# A nanobody against a helical surface of a streptococcal VOC domain-containing protein

The starting design was a nanobody (VHH) that sat with all three of its complementarity-determining regions (CDRs) against a helical, largely acidic surface of a VOC domain-containing protein from Streptococcus. All structures and binding outcomes described here were computed, not measured. Residues are numbered sequentially along each chain, without an antibody numbering scheme.

Target sequence: MRMIDHFEIKVKDLQISEGFYRSFLAPLDYKLAFKTSSLISFLSPNSPHPGGDFWLTQGTQDPVHFAFLAENKEEVQACYEAGLEAGGRDNGVPGYRSEHPIYYAAFMIDLDGNNIEVVCHKE

Starting nanobody: DVQLVESGGGLVQPGGSLRLSCVASGFKLRYWRVGWVRQAPGKGLEWVSDINHLGIANYADSVKGRFAISRDNAKNTLYLQMNRLKPEDTAVYYCARHSYALRRGGRPRIDIAGQGTQVTVSS

Co-folded model of the target and the binder:
Amino acid sequence: MRMIDHFEIKVKDLQISEGFYRSFLAPLDYKLAFKTSSLISFLSPNSPHPGGDFWLTQGTQDPVHFAFLAENKEEVQACYEAGLEAGGRDNGVPGYRSEHPIYYAAFMIDLDGNNIEVVCHKE
Amino acid sequence: DVQLVESGGGLVQPGGSLRLSCVASGFKLRYWRVGWVRQAPGKGLEWVSDINHLGIANYADSVKGRFAISRDNAKNTLYLQMNRLKPEDTAVYYCARHSYALRRGGRPRIDIAGQGTQVTVSS
């Protein structure tokens, strides 16, 4: 199966964004992989990539939209709750998206203005 | 179908110990902020302790150093170890799940609670 091997965003405050994404991604079992003074990476479960597949670096960039894949609806709900706890802003409560078959998702604005999503494809 | 069931309450002398248990069904404790609240006779609900999805524990000042919250994710069970019990700890203890999606004034609100277990500390 083909996927994005790794993805990077620039964040205004590396330490604060580490805390946000550690919280938001914990229900998906992401772990911190590398951390230096200038970059931080997270590794998704069962990934063969030893350095991590989601990266934060210090900087500014225009906001983007991207999504993380969840295995089930409870994970979508848990990420949404974890993101709110960590200071994210609601951009779409967990729910079915009727314009797509088998699509259950939640949306949040992260601390840099990105529209982040968590989605599962379970009924 | 979500449920929390407490056990382990009882009558104990001042200075004694009890361990409360709370079994969750219909959701995974590891995903959520869960904890304990209590209600003394004729009083309102008092927050005691909680532990979030990252495993970070928090305690009311009145119980710090005496109570320890923990969870066993494999058994989907939350615990409260209560040591050096005082008559002021006499209350019905409820296991509760907190939700930031229901928050008011920045504080999360209880969305699921158990039926409670009585703890009586008397000399």

In CDR1, Y31 lay against target residues P27, E74, E75 and A78 and hydrogen-bonded to E75. Its neighbour W32 rested on target Q77 and E81, and both W32 and the backbone of K28 hydrogen-bonded to target E74. The flanking arginines R30 and R33 formed salt bridges with target D29 and E85, respectively.

In CDR2, N52 hydrogen-bonded to target E85, while H53 and L54 met the target around S23. CDR3 converged on target E81, with hydrogen bonds from S99 and the backbones of Y100 and A101. Binder Y100 also leaned against target L84 and E85.

## The glutamate-rich helix and the loops around it

For the binder mutation S99G, the predicted direction of binding was steeply downward from the starting design. The serine had hydrogen-bonded to target E81, whereas glycine only grazed it. Removing the hydroxyl probably deprived the carboxylate of a partner, and glycine may also have loosened the loop. The starting sequence remained the working design, the one on which each variant was built and against which it was judged.

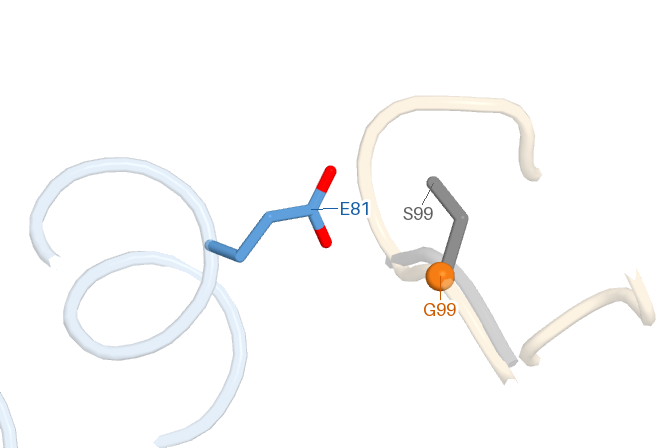
S99G beside target E81, with the old side chain in gray, the new one in orange and target residues in blue. The close-ups each come from a single predicted structure, whose polar contacts are dashed; only those that persist from model to model count as bonds in the text.

W32L with N52Y appeared to compromise predicted binding severely. The tryptophan had bonded to target E74 and covered Q77 and E81, and the asparagine had bonded to target E85. The variant could not be placed reliably, so its contacts were unknown. Leucine lacks the indole's breadth and hydrogen-bond donor, and tyrosine is much bulkier than asparagine, so either could have been responsible. Neither was kept.

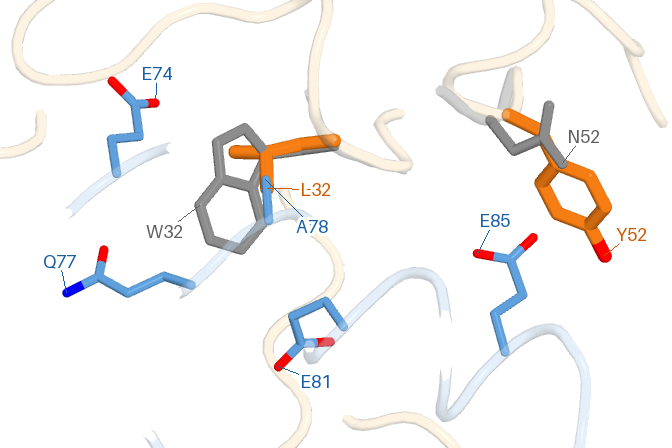
W32L and N52Y laid onto the earlier design's pose, with target E74, Q77, A78, E81 and E85.

Here K28L with S99D sharply lowered modelled binding, and the pair was dropped. Binder K28 had bonded to target E74 through its backbone, which leucine could in principle also do. Aspartate at 99, however, would put a negative charge where serine had bonded to target E81. Repulsion was thus a plausible cause, although no dependable pose emerged and the mutations were not separated.

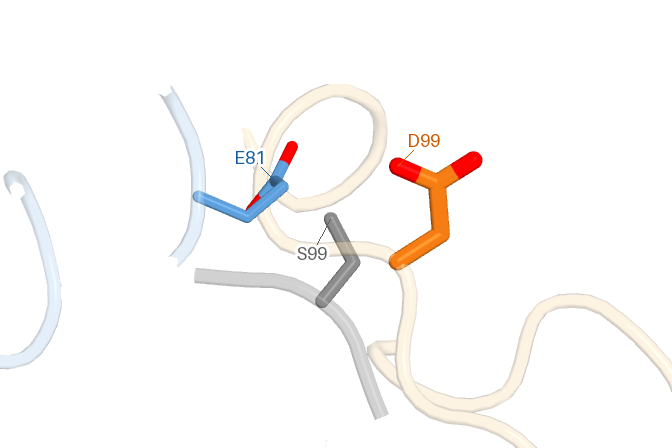
S99D shown with target E81.

A57I with R107K likely made the nanobody a tighter binder than the working design, according to the prediction. Position 57 lay at the end of CDR2 and position 107 within CDR3, and neither held a steady target contact before or after. The contacts therefore did not explain the gain. Both mutations were carried forward.

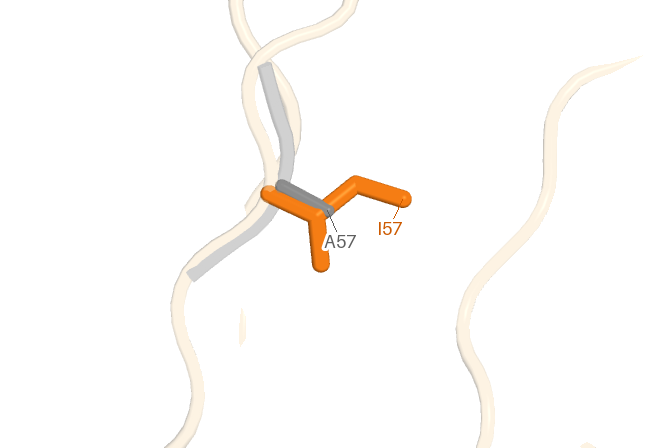
A57I, with no target residue close enough to be drawn.

## CDR1 and CDR2 around target S23 and P27

It seemed that F27K with H53Y left predicted affinity far lower. Binder F27 had only brushed target E74, but H53 had hydrogen-bonded to both the backbone and side chain of target S23 while fitting against S23, P27 and A82. Tyrosine may have been too long for that niche, or lysine may have unsettled CDR1. With no trustworthy pose, the cause stayed open, and the working design was unchanged.

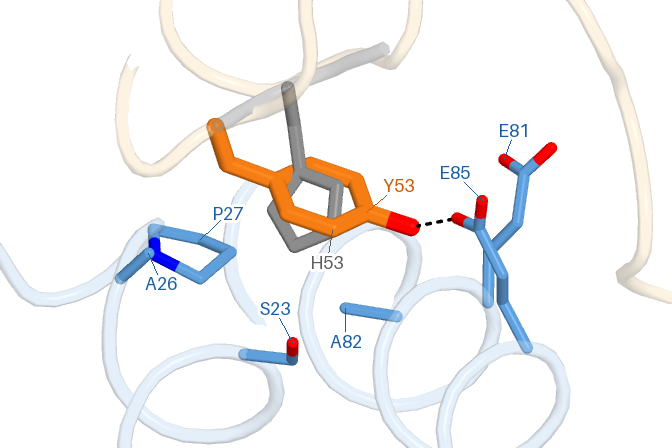
H53Y among target S23, A26, P27, E81, A82 and E85.

With W32Q and H53W together, computed binding moved strongly downward, and both were discarded. The variant had no well-defined position on the target. Glutamine would offer less surface to target Q77 and E81 than the indole had, while tryptophan at 53 would be unlikely to reproduce the compact histidine's bonds to target S23.

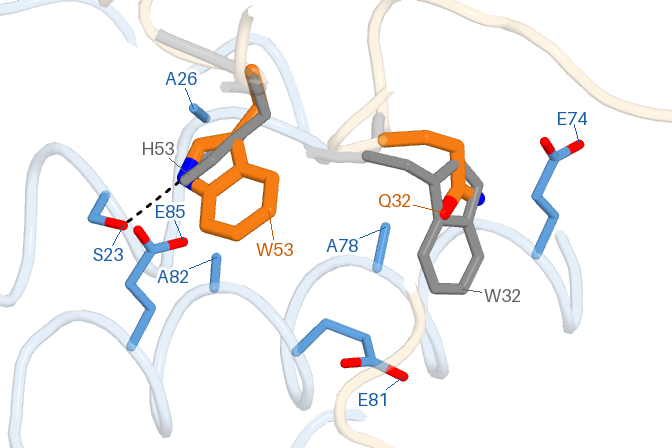
H53W and W32Q with target S23, A26, E74, A78, E81, A82 and E85.

H53I alone appeared to weaken modelled binding. Isoleucine lay against target A26 and P27, and binder L54 gained a contact with target R22, but the hydrogen bonds to target S23 and the contact with A82 were gone. This suggested that nonpolar packing could not fully replace the polar bonds of the imidazole ring. Histidine was retained.

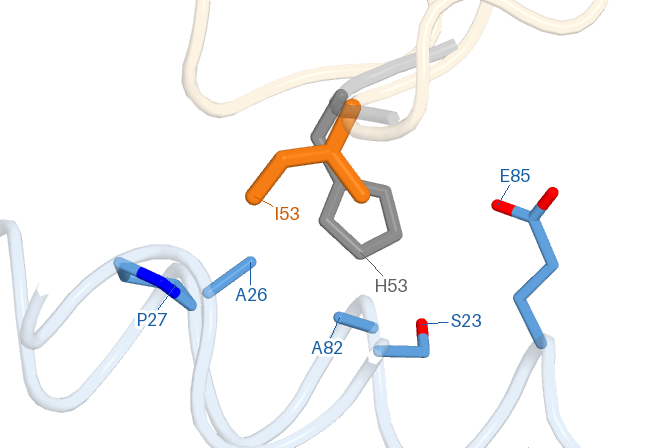
H53I with target S23, A26, P27, A82 and E85.

Here Y31V with L54D greatly reduced expected binding, and neither was adopted. No reliable bound arrangement was found. Valine could not supply the tyrosine's hydrogen bond to target E75 and would probably fill less of the space between P27 and A78. Aspartate, meanwhile, replaced a leucine that had rested on target S23 and added negative charge facing an already acidic surface.

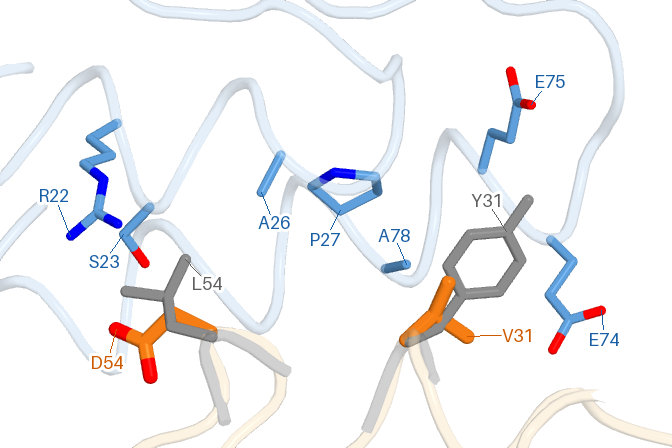
Y31V and L54D laid onto the earlier design's pose, with target R22, S23, A26, P27, E74, E75 and A78.

F27H with Y31D was predicted to make a much looser binder than the working design and was set aside. Its placement was uncertain, but aspartate at 31 would exchange a well-packed ring for a short carboxylate near target E74 and E75, a likely mismatch. Replacing binder F27 may also have contributed, despite its marginal contact with target E74.

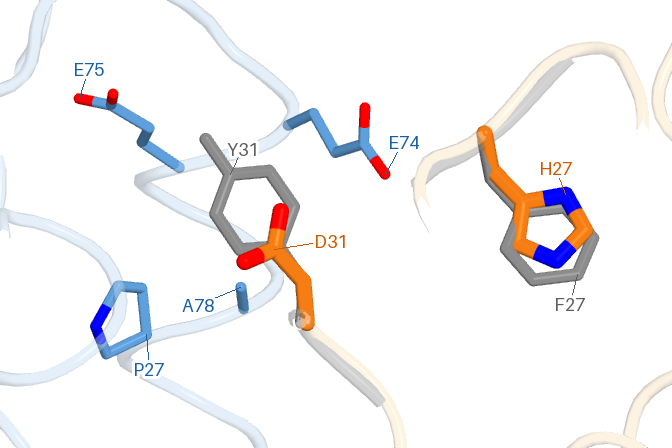
Y31D and F27H laid onto the earlier design's pose, with target P27, E74, E75 and A78.

## The flanks of CDR1 and CDR3

It seemed that G26P with D111A left computed affinity higher. Binder G26 had made no steady target contact, and proline only skimmed target E74. Position 111, near the end of CDR3, had no lasting contact in either form. Direct contacts thus explained little. Proline may have stiffened the entry to CDR1, and losing an aspartate may have eased long-range repulsion from the acidic site. Both joined the working design.

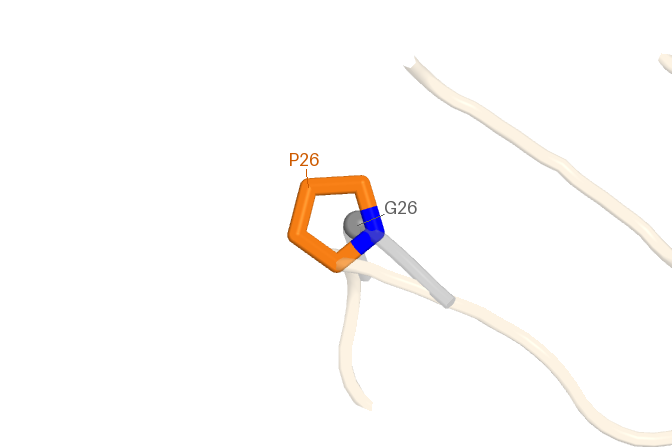
G26P, with no target residue near enough to appear.

For L102G, the predicted direction of binding was upward. Neither leucine nor glycine touched the target consistently, so the contacts offered no explanation. Glycine permits backbone angles that leucine disfavors, which might have helped the adjoining stretch of CDR3 to settle. The mutation was carried forward.

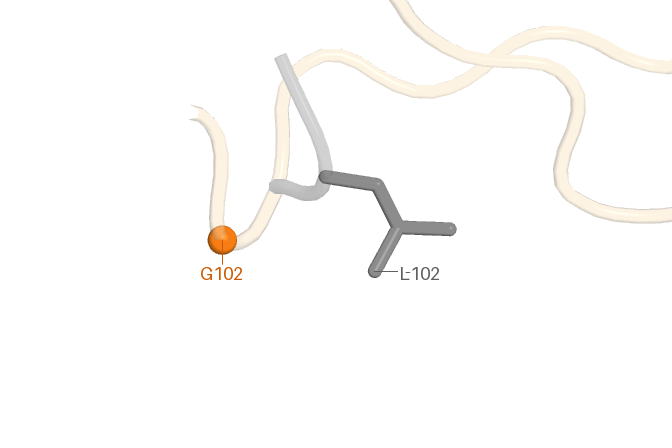
L102G, with no target residue within drawing range.

F27K, now on its own, appeared to compromise predicted binding heavily and was rejected. The contacts did not account for this: lysine made fuller contact with target E74 than phenylalanine had, binder W32 gained packing against the same glutamate, and binder A101 formed a backbone hydrogen bond to target E81 that the working design by then lacked. Phenylalanine at this position often supports CDR1 from within, and the loss of such support may have outweighed the added contacts.

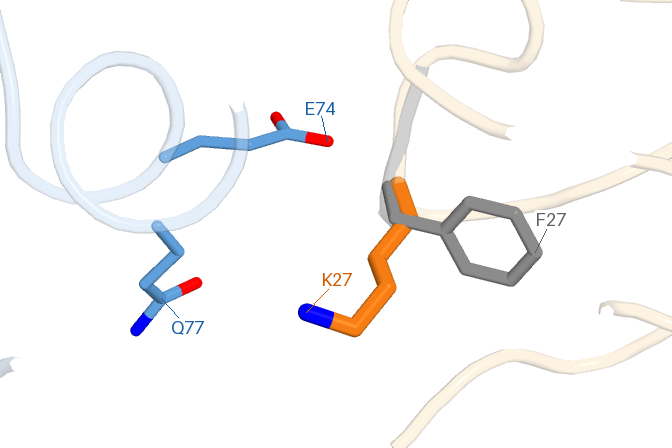
F27K beside target E74 and Q77.

Here R30Y lowered computed binding by a wide margin. Arginine had formed a salt bridge with D29, in a loop of the target, whereas tyrosine found no steady partner. The long, positively charged side chain was probably needed to reach and pair with that aspartate, and it stayed in the working design.

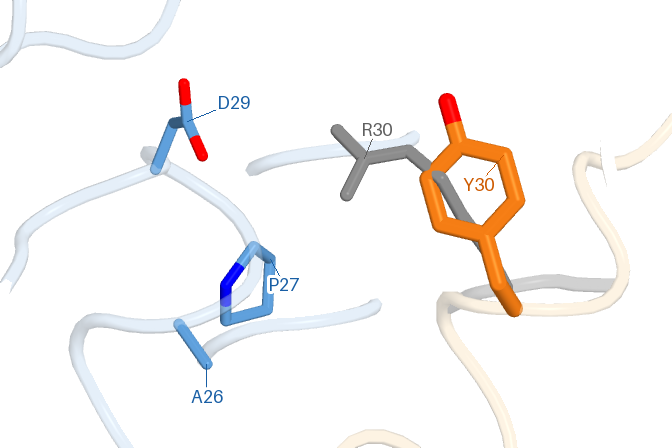
R30Y with target A26, P27 and D29.

## Along the target helix from E74 to E85

Y31F with R33Y likely made the nanobody a far looser binder in the model, and neither was retained. The variant could not be positioned with confidence. Phenylalanine preserved the ring at 31 but lacked the hydroxyl for bonding to target E75, while tyrosine at 33 removed the charge that had paired with target E85. Either loss, or both, could have caused the decline.

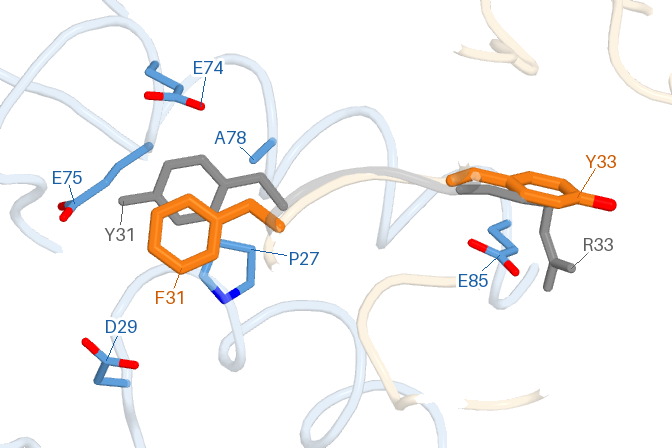
Y31F and R33Y with target P27, D29, E74, E75, A78 and E85.

It seemed that H53Y with S99F left expected affinity much lower, so the working design stood. Larger aromatic groups replaced the side chains that had hydrogen-bonded to target S23 and E81, and no credible pose resulted. Lost bonds and crowding were plausible causes, consistent with the other variants at these positions, but their shares could not be assigned.

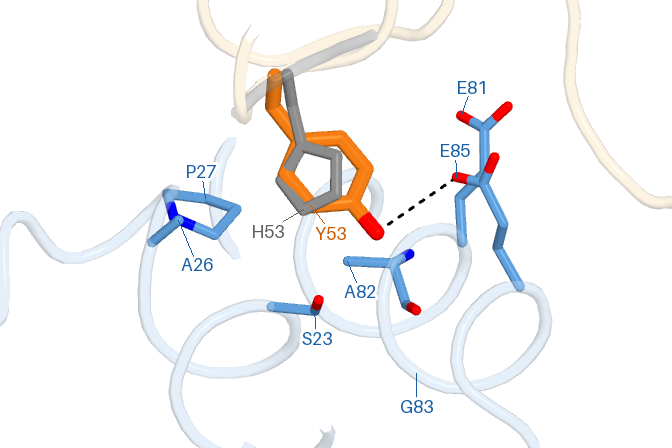
H53Y with target S23, A26, P27, E81, A82, G83 and E85.

With H98N and R103F, predicted binding turned sharply downward, and the pair was not taken up. Asparagine at 98 grazed target E81 just as histidine had, and phenylalanine at 103 lost only the arginine's faint contact with target L84. Such small differences did not explain so large a fall. A change in CDR3 shape or the loss of positive charge may have been involved.

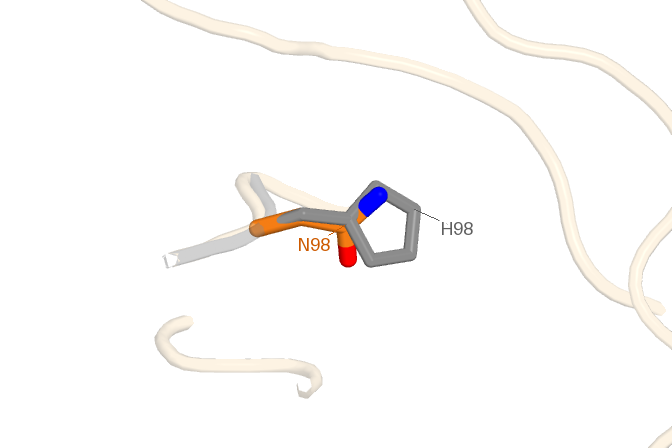
H98N, with no target residue close enough to be shown.

## The interface as a whole

The best design combined G26P, A57I, L102G, R107K and D111A. It was predicted to bind far better than the starting nanobody, and its interface was modelled with confidence. All of these mutations lay outside the main contacts, which were largely preserved. Binder K28 and W32 added packing against target E74 and A78, respectively, while the backbone bond from binder A101 to target E81 was absent.

Final nanobody: DVQLVESGGGLVQPGGSLRLSCVASPFKLRYWRVGWVRQAPGKGLEWVSDINHLGIINYADSVKGRFAISRDNAKNTLYLQMNRLKPEDTAVYYCARHSYAGRRGGKPRIAIAGQGTQVTVSS

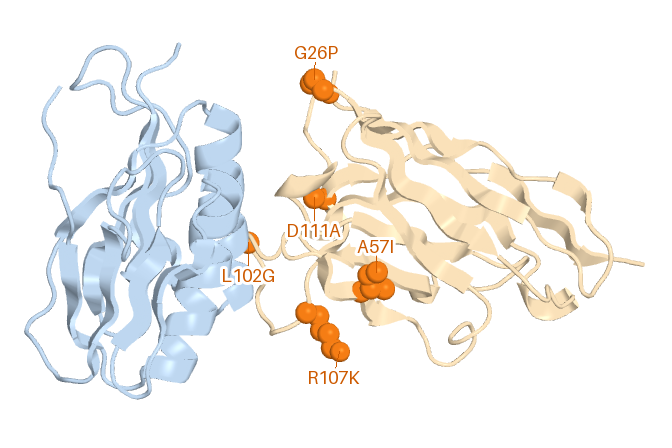
The whole final complex, with the target in pale blue, the binder in pale orange and side chains that differ from the start as orange spheres.

Overall, the predictions favored a binder that met this acidic surface with hydrogen-bond donors and positive charge. Single mutations gave the clearest support for arginine at 30 opposite target D29, histidine at 53 against target S23, and a small hydroxyl at 99 for target E81. They also favored phenylalanine over lysine at 27 and glycine over leucine at 102, probably for indirect reasons. The binder's aromatic Y31 and W32, cationic R33, polar N52 and nonpolar L54 also carried the interface, although they were changed only in pairs, and Y100 kept its contacts without being tested.

The predictions disfavored variants that put acidic residues at binder positions 31, 54 or 99, bulky rings at 52, 53 or 99, or smaller side chains at 31 and 32, with the caveat that each of these came alongside a second mutation. They favored leaving the central contacts intact and seeking gains, cautiously, in the surrounding loop positions.